# Varying an antibody against a stress responsive protein

The target is a stress responsive protein, possibly a single domain of it. The binding site lies mainly on two helical stretches and an adjoining loop.

Target sequence: MIKHIVFFKLEDNSEANKKFIQDKIMSMKGKIEYLKHIEVGINFSPEERAFDLALITDFESKEDLAAYAINPIHVEIVNYLKSVNTLTKVVDYEY

Starting antibody Fv: VH: QITLKESGPTLVKPTQTLTLTCTVSGFSLTTEYVHWIRQPPGKALEWLGVIYNPDYKGYNAAFMSRLTITKDNSKNQVVLTMNNMDPVDTATYYCARFYWIIMSFDYWGQGTLVTVSS VL: DIQMTQSPSSLSASVGDRVTITCKASQDIDNFLAWYQQKPGKAPKLLIYDASTRATGVPDRFSGSGYGTDFTFTISSLQPEDIATYFCQQNRTLKLTFGQGTKLEIK

Here is the predicted structure of the unmutated complex.
């Protein structure tokens, strides 16, 4: 199994905007067969080093993660996030 | 069955406060969220706002100074309060469910016409 | 704020005609657009979401296309029950905005 984790800092980090962006990312759920789990968390910690949102996804293989990277539904979400993020960080690992 | 229904006064005098209640059935207000939208006669729909929870509210900036949206999850109610009503606020007021899977309004109330006049 | 501008404002067509309505966004909204039908005196009904995906129970004669700023809504063969006003709506950003509508009438 592959875990793909992404942290985002947002240009507009108001609470309503975080919730709206969470919903937009979650809208991929059920639309990509090999995306086995999707979760988006909203950060509650007030620290400067904290990110605003965390995306957590599961895949059965590295091949499925590679397919996800170019999936049209995912690509549209990535393009959207590039327009609203100030910083993105990624961790991928096997488990 | 998913339903939404707006209730409240249909006639309001200028400067008065409008209070409308949206009563929902068939879904939980803790997982799905209701927006308020209005439509002046013969004009475009105008998004008013949404409440996710007490700390997460989104309001249209044009109405923000006089708009409050609250909800009671146990009563299945979402309440719109708009202060200082003016004749230009005459409109049909809708509550509608915004469904995150499709990012669109999939269920609407029938709407209630609110007339603001002396 | 993202402005949505529809063309035309009104349209007359005959039963069986192909009808095309356009919607233009003031900035790039990718495919984050919905189309609604509103019959006189009724609430809007969702027809299309994600620019081109038909909502459940919506007849095949309704379709949508477009990406970025320019979007098209088509009725392939107009039926009498399609008399309505049609609106586009963007969901790229919170402060959801609607097009001003296109009123469709039968000749």
């Amino acid at each position: 199994m592959i875990k793909h984790i992404v942290f985002f800092k947002l240009e507009d980090n108001s609470e309503a905007n975080k919730k709206f962006i969470q919903d937009k990312i979650m809208s991929m759920k059920g639309k990509i067969e090999y995306l086995k789990h999707i979760e988006v968390g909203i950060n509650f910690s007030p620290e400067e080093r904290a990110f605003d949102l965390a995306l957590i996804t599961d895949f059965e293989s590295k091949e499925d993660l590679a397919a996800y990277a170019i999936n049209p539904i995912h690509v549209e979400i990535v393009n959207y996030l590039k327009s609203v993020n100030t910083l993105t960080k990624v961790v991928d690992y096997e488990y | 069955q998913i339903t939404l229904k707006e209730s409240g006064p249909t006639l309001v005098k200028p400067t008065q406060t409008l209070t409308l209640t949206c009563t929902v059935s068939g879904f939980s207000l803790t997982t799905e969220y209701v927006h308020w939208i209005r439509q002046p006669p013969g004009k475009a729909l105008e998004w008013l706002g949404v409440i996710y929870n007490p700390d997460y509210k989104g309001y249209n900036a044009a109405f923000m100074s006089r708009l409050t949206i609250t909800k009671d999850n146990s009563k299945n109610q979402v309440v719109l309060t708009m202060n200082n009503m003016d004749p230009v606020d005459t409109a049909t007021y809708y509550c509608a469910r915004f469904y995150w899977i499709i990012m669109s309004f999939d269920y609407w109330g029938q709407g209630t016409l609110v007339t603001v006049s002396s | 704020d993202i402005q949505m501008t529809q063309s035309p404002s009104s349209l007359s067509a005959s039963v069986g005609d192909r009808v095309t309505i356009t919607c233009k966004a003031s900035q790039d909204i990718d495919n984050f657009l919905a189309w609604y039908q509103q019959k006189p005196g009724k609430a809007p009904k969702l027809l299309i979401y994600d620019a081109s995906t038909r909502a459940t129970g919506v007849p095949d004669r309704f379709s949508g296309s477009g990406y970025g700023t320019d979007f098209t809504f088509t009725i392939s063969s107009l039926q009498p029950e399609d008399i309505a006003t049609y609106f586009c709506q963007q969901n790229r950003t919170l402060k959801l905005t609607f097009g001003q509508g296109t009123k469709l009438e039968i000749k």

The site spans target residues E15 to K31 and E76 to S83. Antibody residues carry HC (heavy chain) or LC (light chain) and are numbered sequentially along each chain; unprefixed residues belong to the target. Nothing here has been made or assayed, and both structures and outcomes are computed.

## Step 1: HC M103K

HC M103, in CDR-H3, rests against F20, D23 and K24. Is the lysine variant a stronger or weaker binder than the start?

Prediction: A far weaker one, with no reliable pose. A positive charge probably sits badly between the ring of F20 and the like-charged K24.

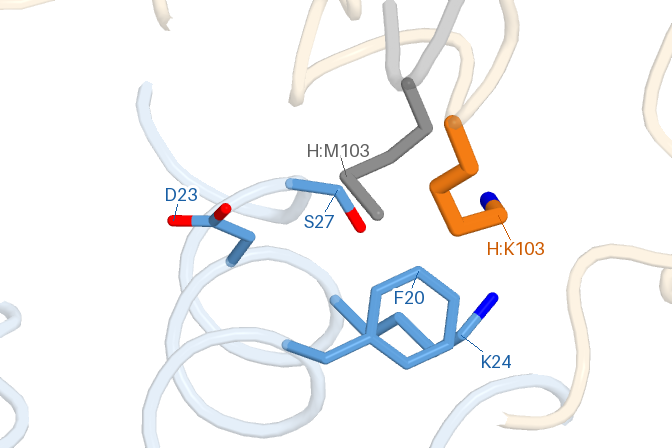
HC M103K is shown with the old side chain gray, the new one orange, and target F20, D23, K24 and S27 blue. These views use one predicted model apiece and draw its polar contacts as dashes; the discussion ignores those that don't recur across predictions.

## Step 2: LC N31S + LC T93S

LC N31 (CDR-L1) contacts E76, while LC T93 (CDR-L3) grazes F20. Does binding drop with serine at both?

Prediction: Yes, it drops. Without a dependable structure, the cause is unclear, and either mutation could be responsible.

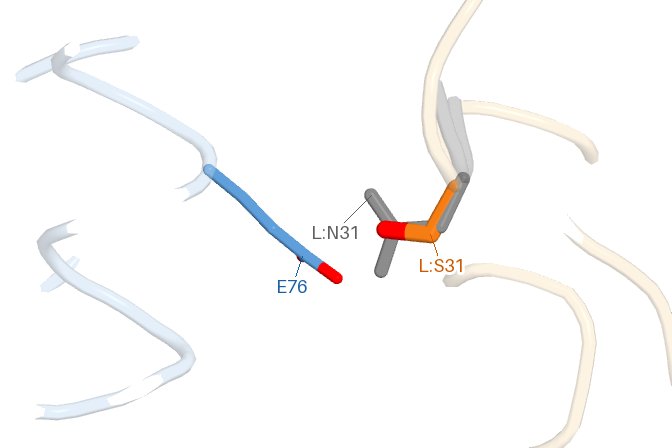
LC N31S appears beside target E76, with the variant laid onto the earlier pose.

## Step 3: HC D55R

HC D55, in CDR-H2, has no consistent target contact. Does arginine improve or worsen binding?

Prediction: It worsens it, and the pose is uncertain. Contacts do not explain this, though the charge reversal may matter.

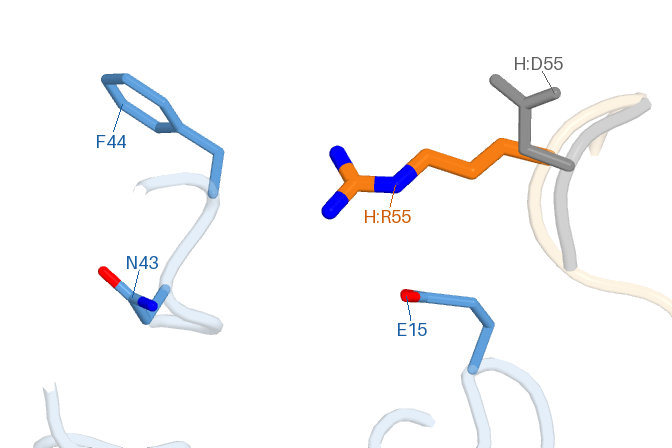
HC D55R is drawn with target E15, N43 and F44.

## Step 4: HC F98M + LC L94F

HC F98 (CDR-H3) and LC L94 (CDR-L3) both press on F20, and the leucine also meets A16. Is there any binding benefit?

Prediction: None; the pair is a major liability and yields no trustworthy pose. Reshaping two neighbours of F20 may spoil the fit around its ring.

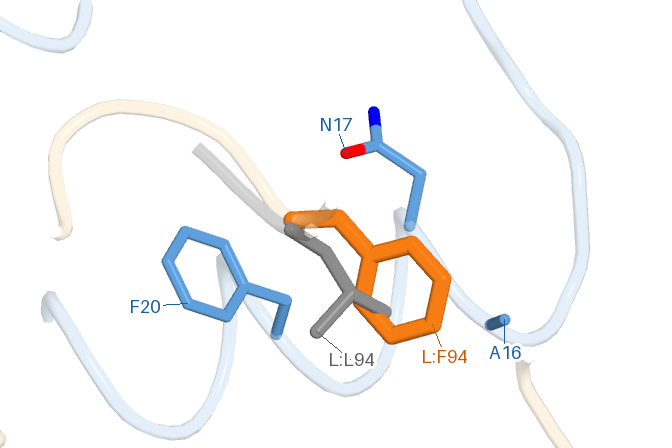
LC L94F is shown with target A16, N17 and F20.

## Step 5: HC I101T + LC D30F

HC I101 (CDR-H3) hydrogen bonds to K31 through its backbone, and LC D30 (CDR-L1) skims E76 and Y80. Does this pair sacrifice binding strength?

Prediction: No, strength improves greatly, and this replaces the start as the best design so far. HC T101 keeps the backbone bond, while LC F30 lies against N79 and Y80. That added packing plausibly helps, although neither mutation is tested alone.

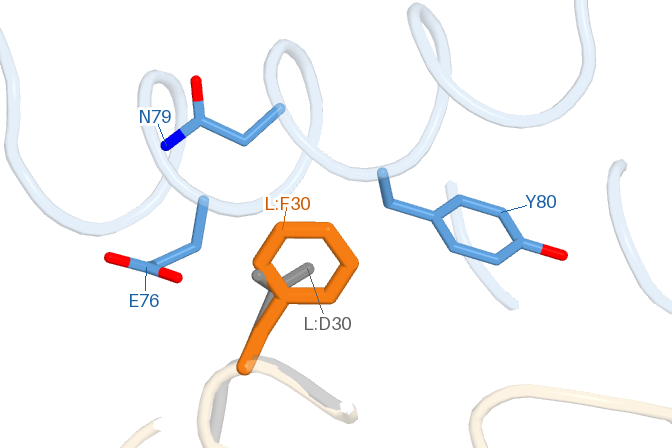
LC D30F is shown with target E76, N79 and Y80.

## Step 6: LC F32R

LC F32, in CDR-L1, leans on K24 and Y80. Does arginine favour or disfavour complex formation?

Prediction: Formation is strongly disfavoured, and no convincing pose emerges. Arginine probably forfeits aromatic packing while bringing positive charge near K24.

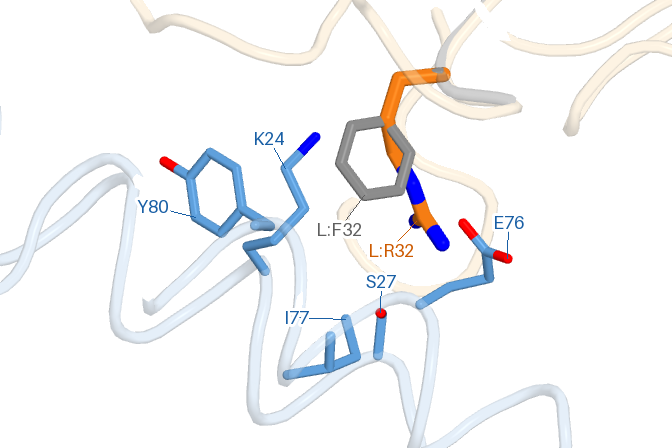
LC F32R, laid onto the earlier pose, appears with target K24, S27, E76, I77 and Y80.

## Step 7: HC T101S + LC L94V

The backbone of HC T101 bonds to K31, and LC L94 touches A16 and F20. Do smaller residues make a stronger or weaker binder?

Prediction: Neither; it binds about equally and is not kept. HC S101 retains the bond, which uses no side chain. LC V94 reaches F20 but not A16, and LC R92 loses its backbone bond to Y80, apparently at little cost.

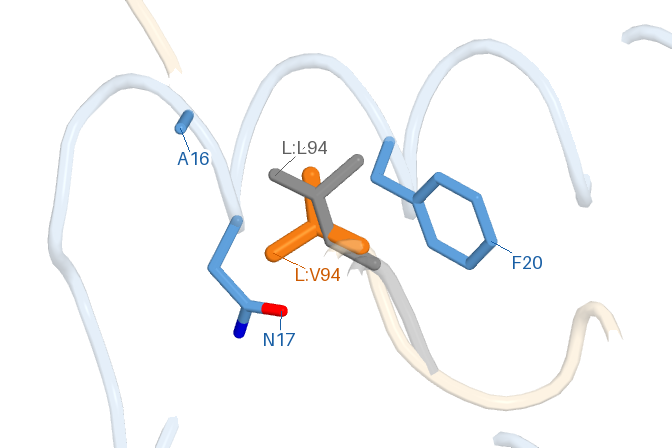
LC L94V is drawn with target A16, N17 and F20.

## Step 8: HC D55N + HC F98Y

HC D55 now brushes E15, and HC F98 sits against F20. Does this pair lower binding?

Prediction: Yes, it drops. HC Y98 hardly reaches F20, HC M103 trades F20 and D23 for S27, and LC N91 loses a hydrogen bond to K24. The added hydroxyl may disturb this cluster, or the lost negative charge may hurt.

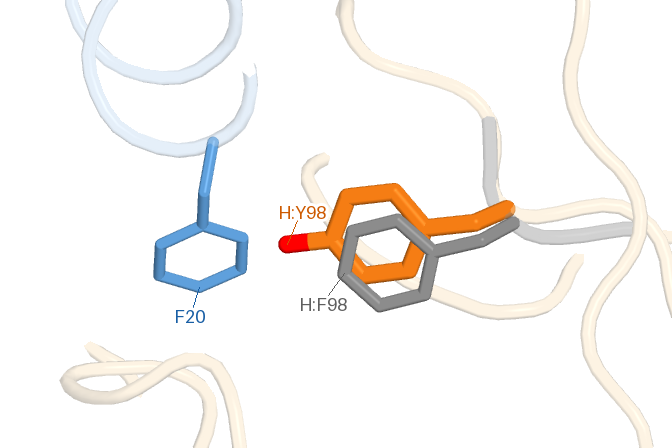
HC F98Y is shown with target F20.

## Step 9: HC K57M + LC T93D

HC K57 (CDR-H2) only grazes A16, as LC T93 does F20. Do these mutations improve or worsen binding?

Prediction: They improve it, and both carry forward. Their contacts remain marginal and do not explain the gain. A more negative antibody might suit this lysine-rich stretch of the target.

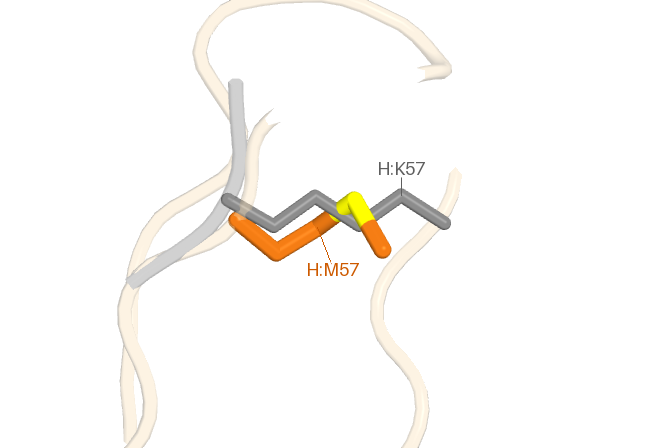
HC K57M is shown, with no target residue near enough to draw.

## Step 10: HC F98H + LC N91S

HC F98 contacts F20, and LC N91 (CDR-L3) hydrogen bonds to K24 through backbone and side chain. Does binding benefit?

Prediction: No benefit, no real harm, and the pair is left behind. HC H98 scarcely meets F20, and LC S91 keeps only the backbone bond, suggesting that neither original side chain is essential.

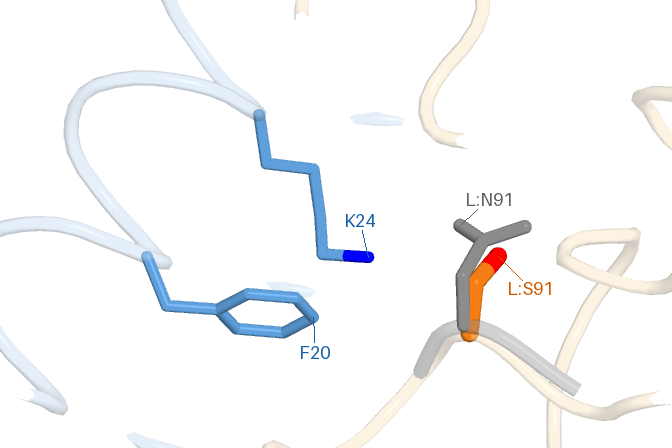
LC N91S is drawn with target F20 and K24.

## Step 11: HC Y52D + HC Y56N

In CDR-H2, HC Y52 covers A16 and K19, and HC Y56 touches E15. Does replacing both sacrifice binding strength?

Prediction: Yes, strength is sacrificed. HC D52 makes no lasting contact, while HC N56 keeps E15 and bonds to the A16 backbone. Losing the packing of HC Y52 is a plausible cause.

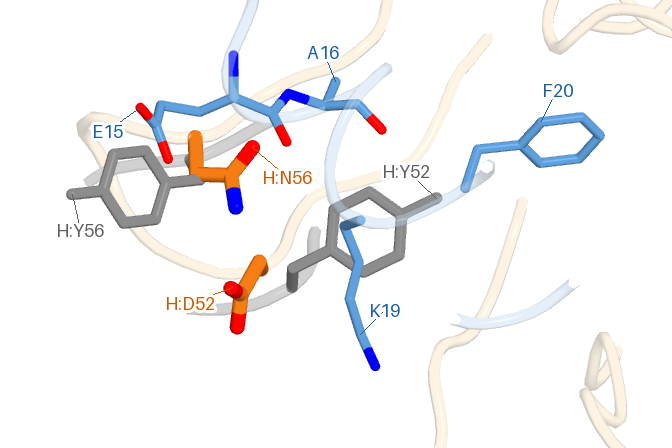
HC Y52D + HC Y56N appear with target E15, A16, K19 and F20.

## Step 12: LC F30M + LC N91E

LC F30 now spans N79, Y80 and S83, and LC N91 bonds to K24. Is complex formation favoured or disfavoured?

Prediction: Disfavoured. LC M30 meets E76, N79 and Y80, and LC N31 loses E76. Despite its charge, LC E91 holds K24 only through its backbone. The missing ring may matter, but so may the glutamate.

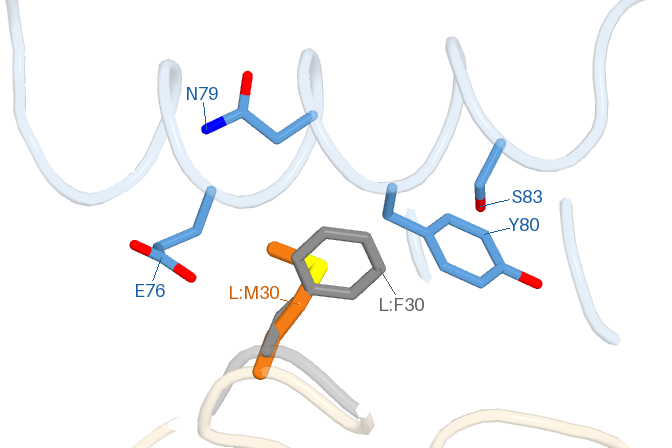
LC F30M is shown with target E76, N79, Y80 and S83.

## Step 13: LC N31S

LC N31 rests against E76. Does serine alone give a stronger or weaker binder than the best design so far?

Prediction: A stronger binder, which is kept. LC S31 hydrogen bonds to E76 through backbone and side chain. LC F30 and LC F32 gain contact with E76 as framework residue LC Y67 loses it. The small hydroxyl side chain probably lets the glutamate settle against CDR-L1. Step 2 may differ because of LC T93S or its earlier background.

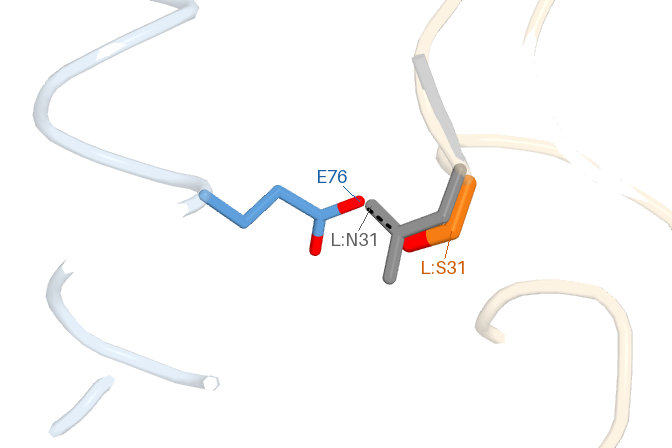
LC N31S is drawn with target E76.

## Step 14: LC F30I + LC D93S

LC F30 covers E76, N79 and Y80, while LC D93 skims F20. Does binding drop?

Prediction: Yes, it falls. Both replacements keep those partners, but the LC S31 backbone bond and LC F32 contact with E76 disappear. Branched isoleucine may support the loop less well, though its effect is not isolated.

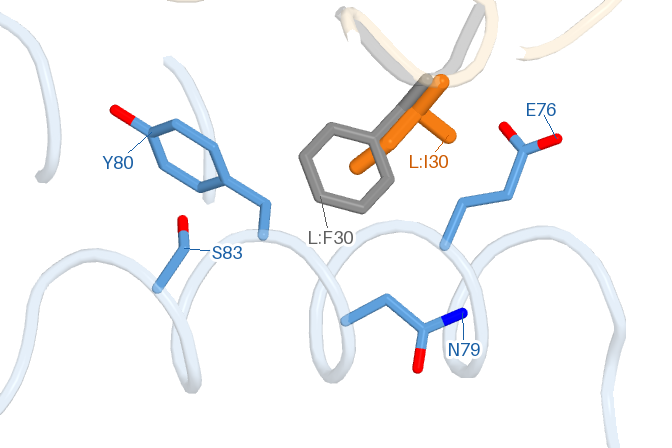
LC F30I appears with target E76, N79, Y80 and S83.

## Step 15: LC L94S + LC L96K

Both CDR-L3 leucines touch F20, and LC L94 also meets A16. Do polar replacements improve or worsen binding?

Prediction: They worsen it greatly. The pose changes, with LC S94 hydrogen bonding to E11 and LC K96 to N85. F20 has presumably lost its hydrophobic seat.

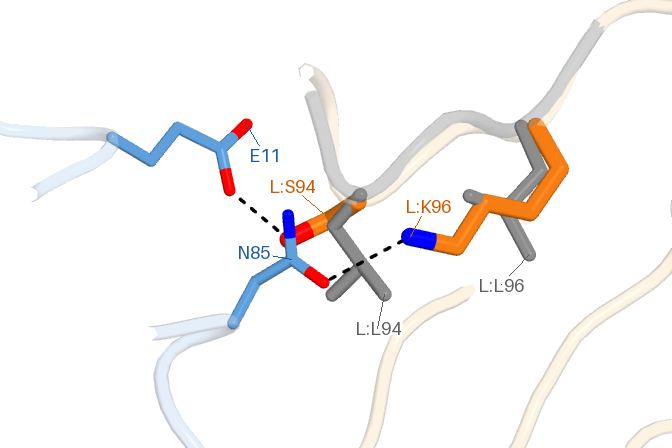
LC L94S + LC L96K appear with target E11 and N85, the old binder laid onto the variant's pose.

## Step 16: HC Y56V + LC D93T

HC Y56 lies against E15, and LC D93 brushes F20. Is there any binding benefit?

Prediction: Yes, and both mutations carry forward. HC V56 reaches E15 and A16, while the restored LC T93 stays peripheral. LC R92 loses its backbone bond to Y80, and LC L96 leaves F20. Compact valine may fit the helix better, but the credit cannot be divided.

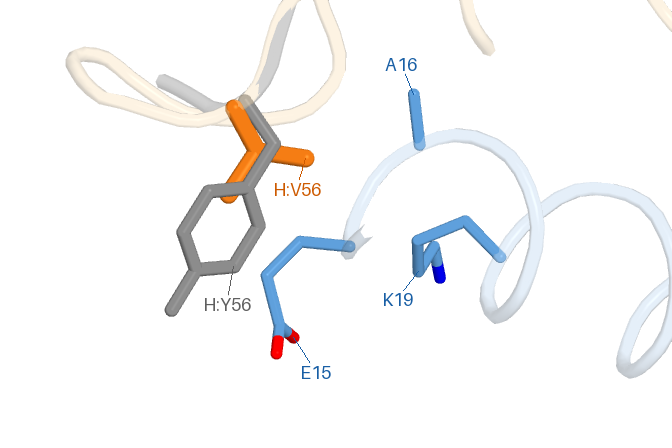
HC Y56V is shown with target E15, A16 and K19.

## Step 17: LC F30A + LC T93E

LC F30 contacts E76, N79 and Y80, and LC T93 grazes F20. Does this pair sacrifice binding strength?

Prediction: Yes, it does. LC A30 reaches only E76, and LC E93 remains marginal. The contacts lost in step 16 return, but HC Y33 loses K19. Uncovering N79 and Y80 probably contributes.

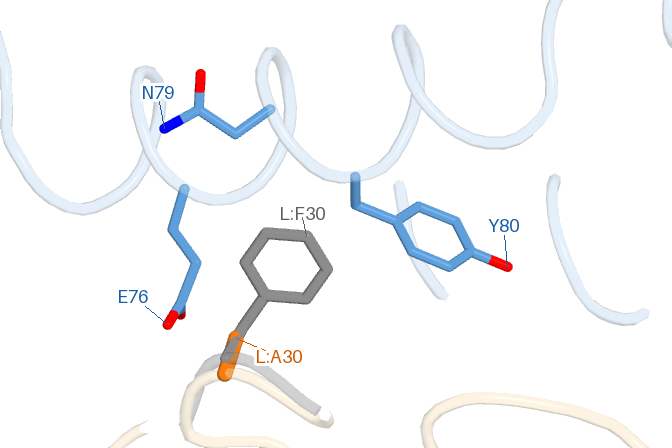
LC F30A is drawn with target E76, N79 and Y80.

## What this target wants

The best design comes from step 16 and carries HC Y56V + HC K57M + HC I101T + LC D30F + LC N31S. Its interface is confidently modelled, and its predicted binding is far better than the start's.

Final sequence: VH: QITLKESGPTLVKPTQTLTLTCTVSGFSLTTEYVHWIRQPPGKALEWLGVIYNPDVMGYNAAFMSRLTITKDNSKNQVVLTMNNMDPVDTATYYCARFYWTIMSFDYWGQGTLVTVSS VL: DIQMTQSPSSLSASVGDRVTITCKASQDIFSFLAWYQQKPGKAPKLLIYDASTRATGVPDRFSGSGYGTDFTFTISSLQPEDIATYFCQQNRTLKLTFGQGTKLEIK

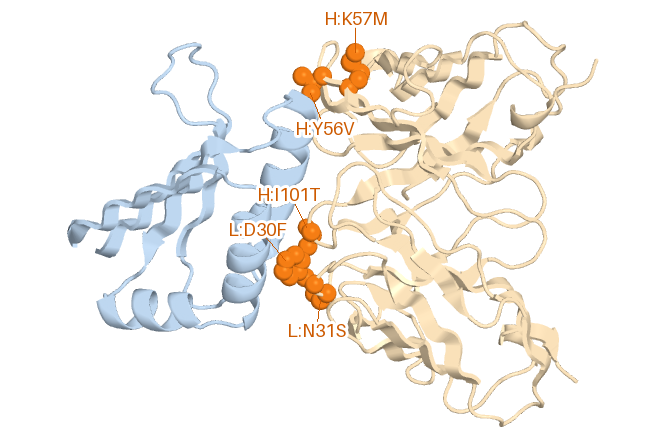
The final complex shows the target pale blue, the binder pale orange, and side chains that differ from the start as orange spheres.

The predictions favour hydrophobic side chains around F20, notably HC M103 and an aliphatic residue such as LC L94, with some latitude at HC F98. Near Y80 they favour the aromatic LC F30 and LC F32, flanking a small hydrogen bond donor, LC S31, that holds E76.

Along E15 to K19, the favoured design pairs aromatic HC Y33 and HC Y52 with compact HC V56. HC W100 covers D23, M26, S27 and K29, and LC R92 meets Y80 and S83, though neither is varied. HC T101 and LC N91 supply backbone bonds that serine also makes.

The predictions argue against positive charge in place of HC M103, HC D55 or LC F32. Less certainly, since the evidence comes from paired mutations, they discourage removing the rings of LC F30 or HC Y52, or making both CDR-L3 leucines polar.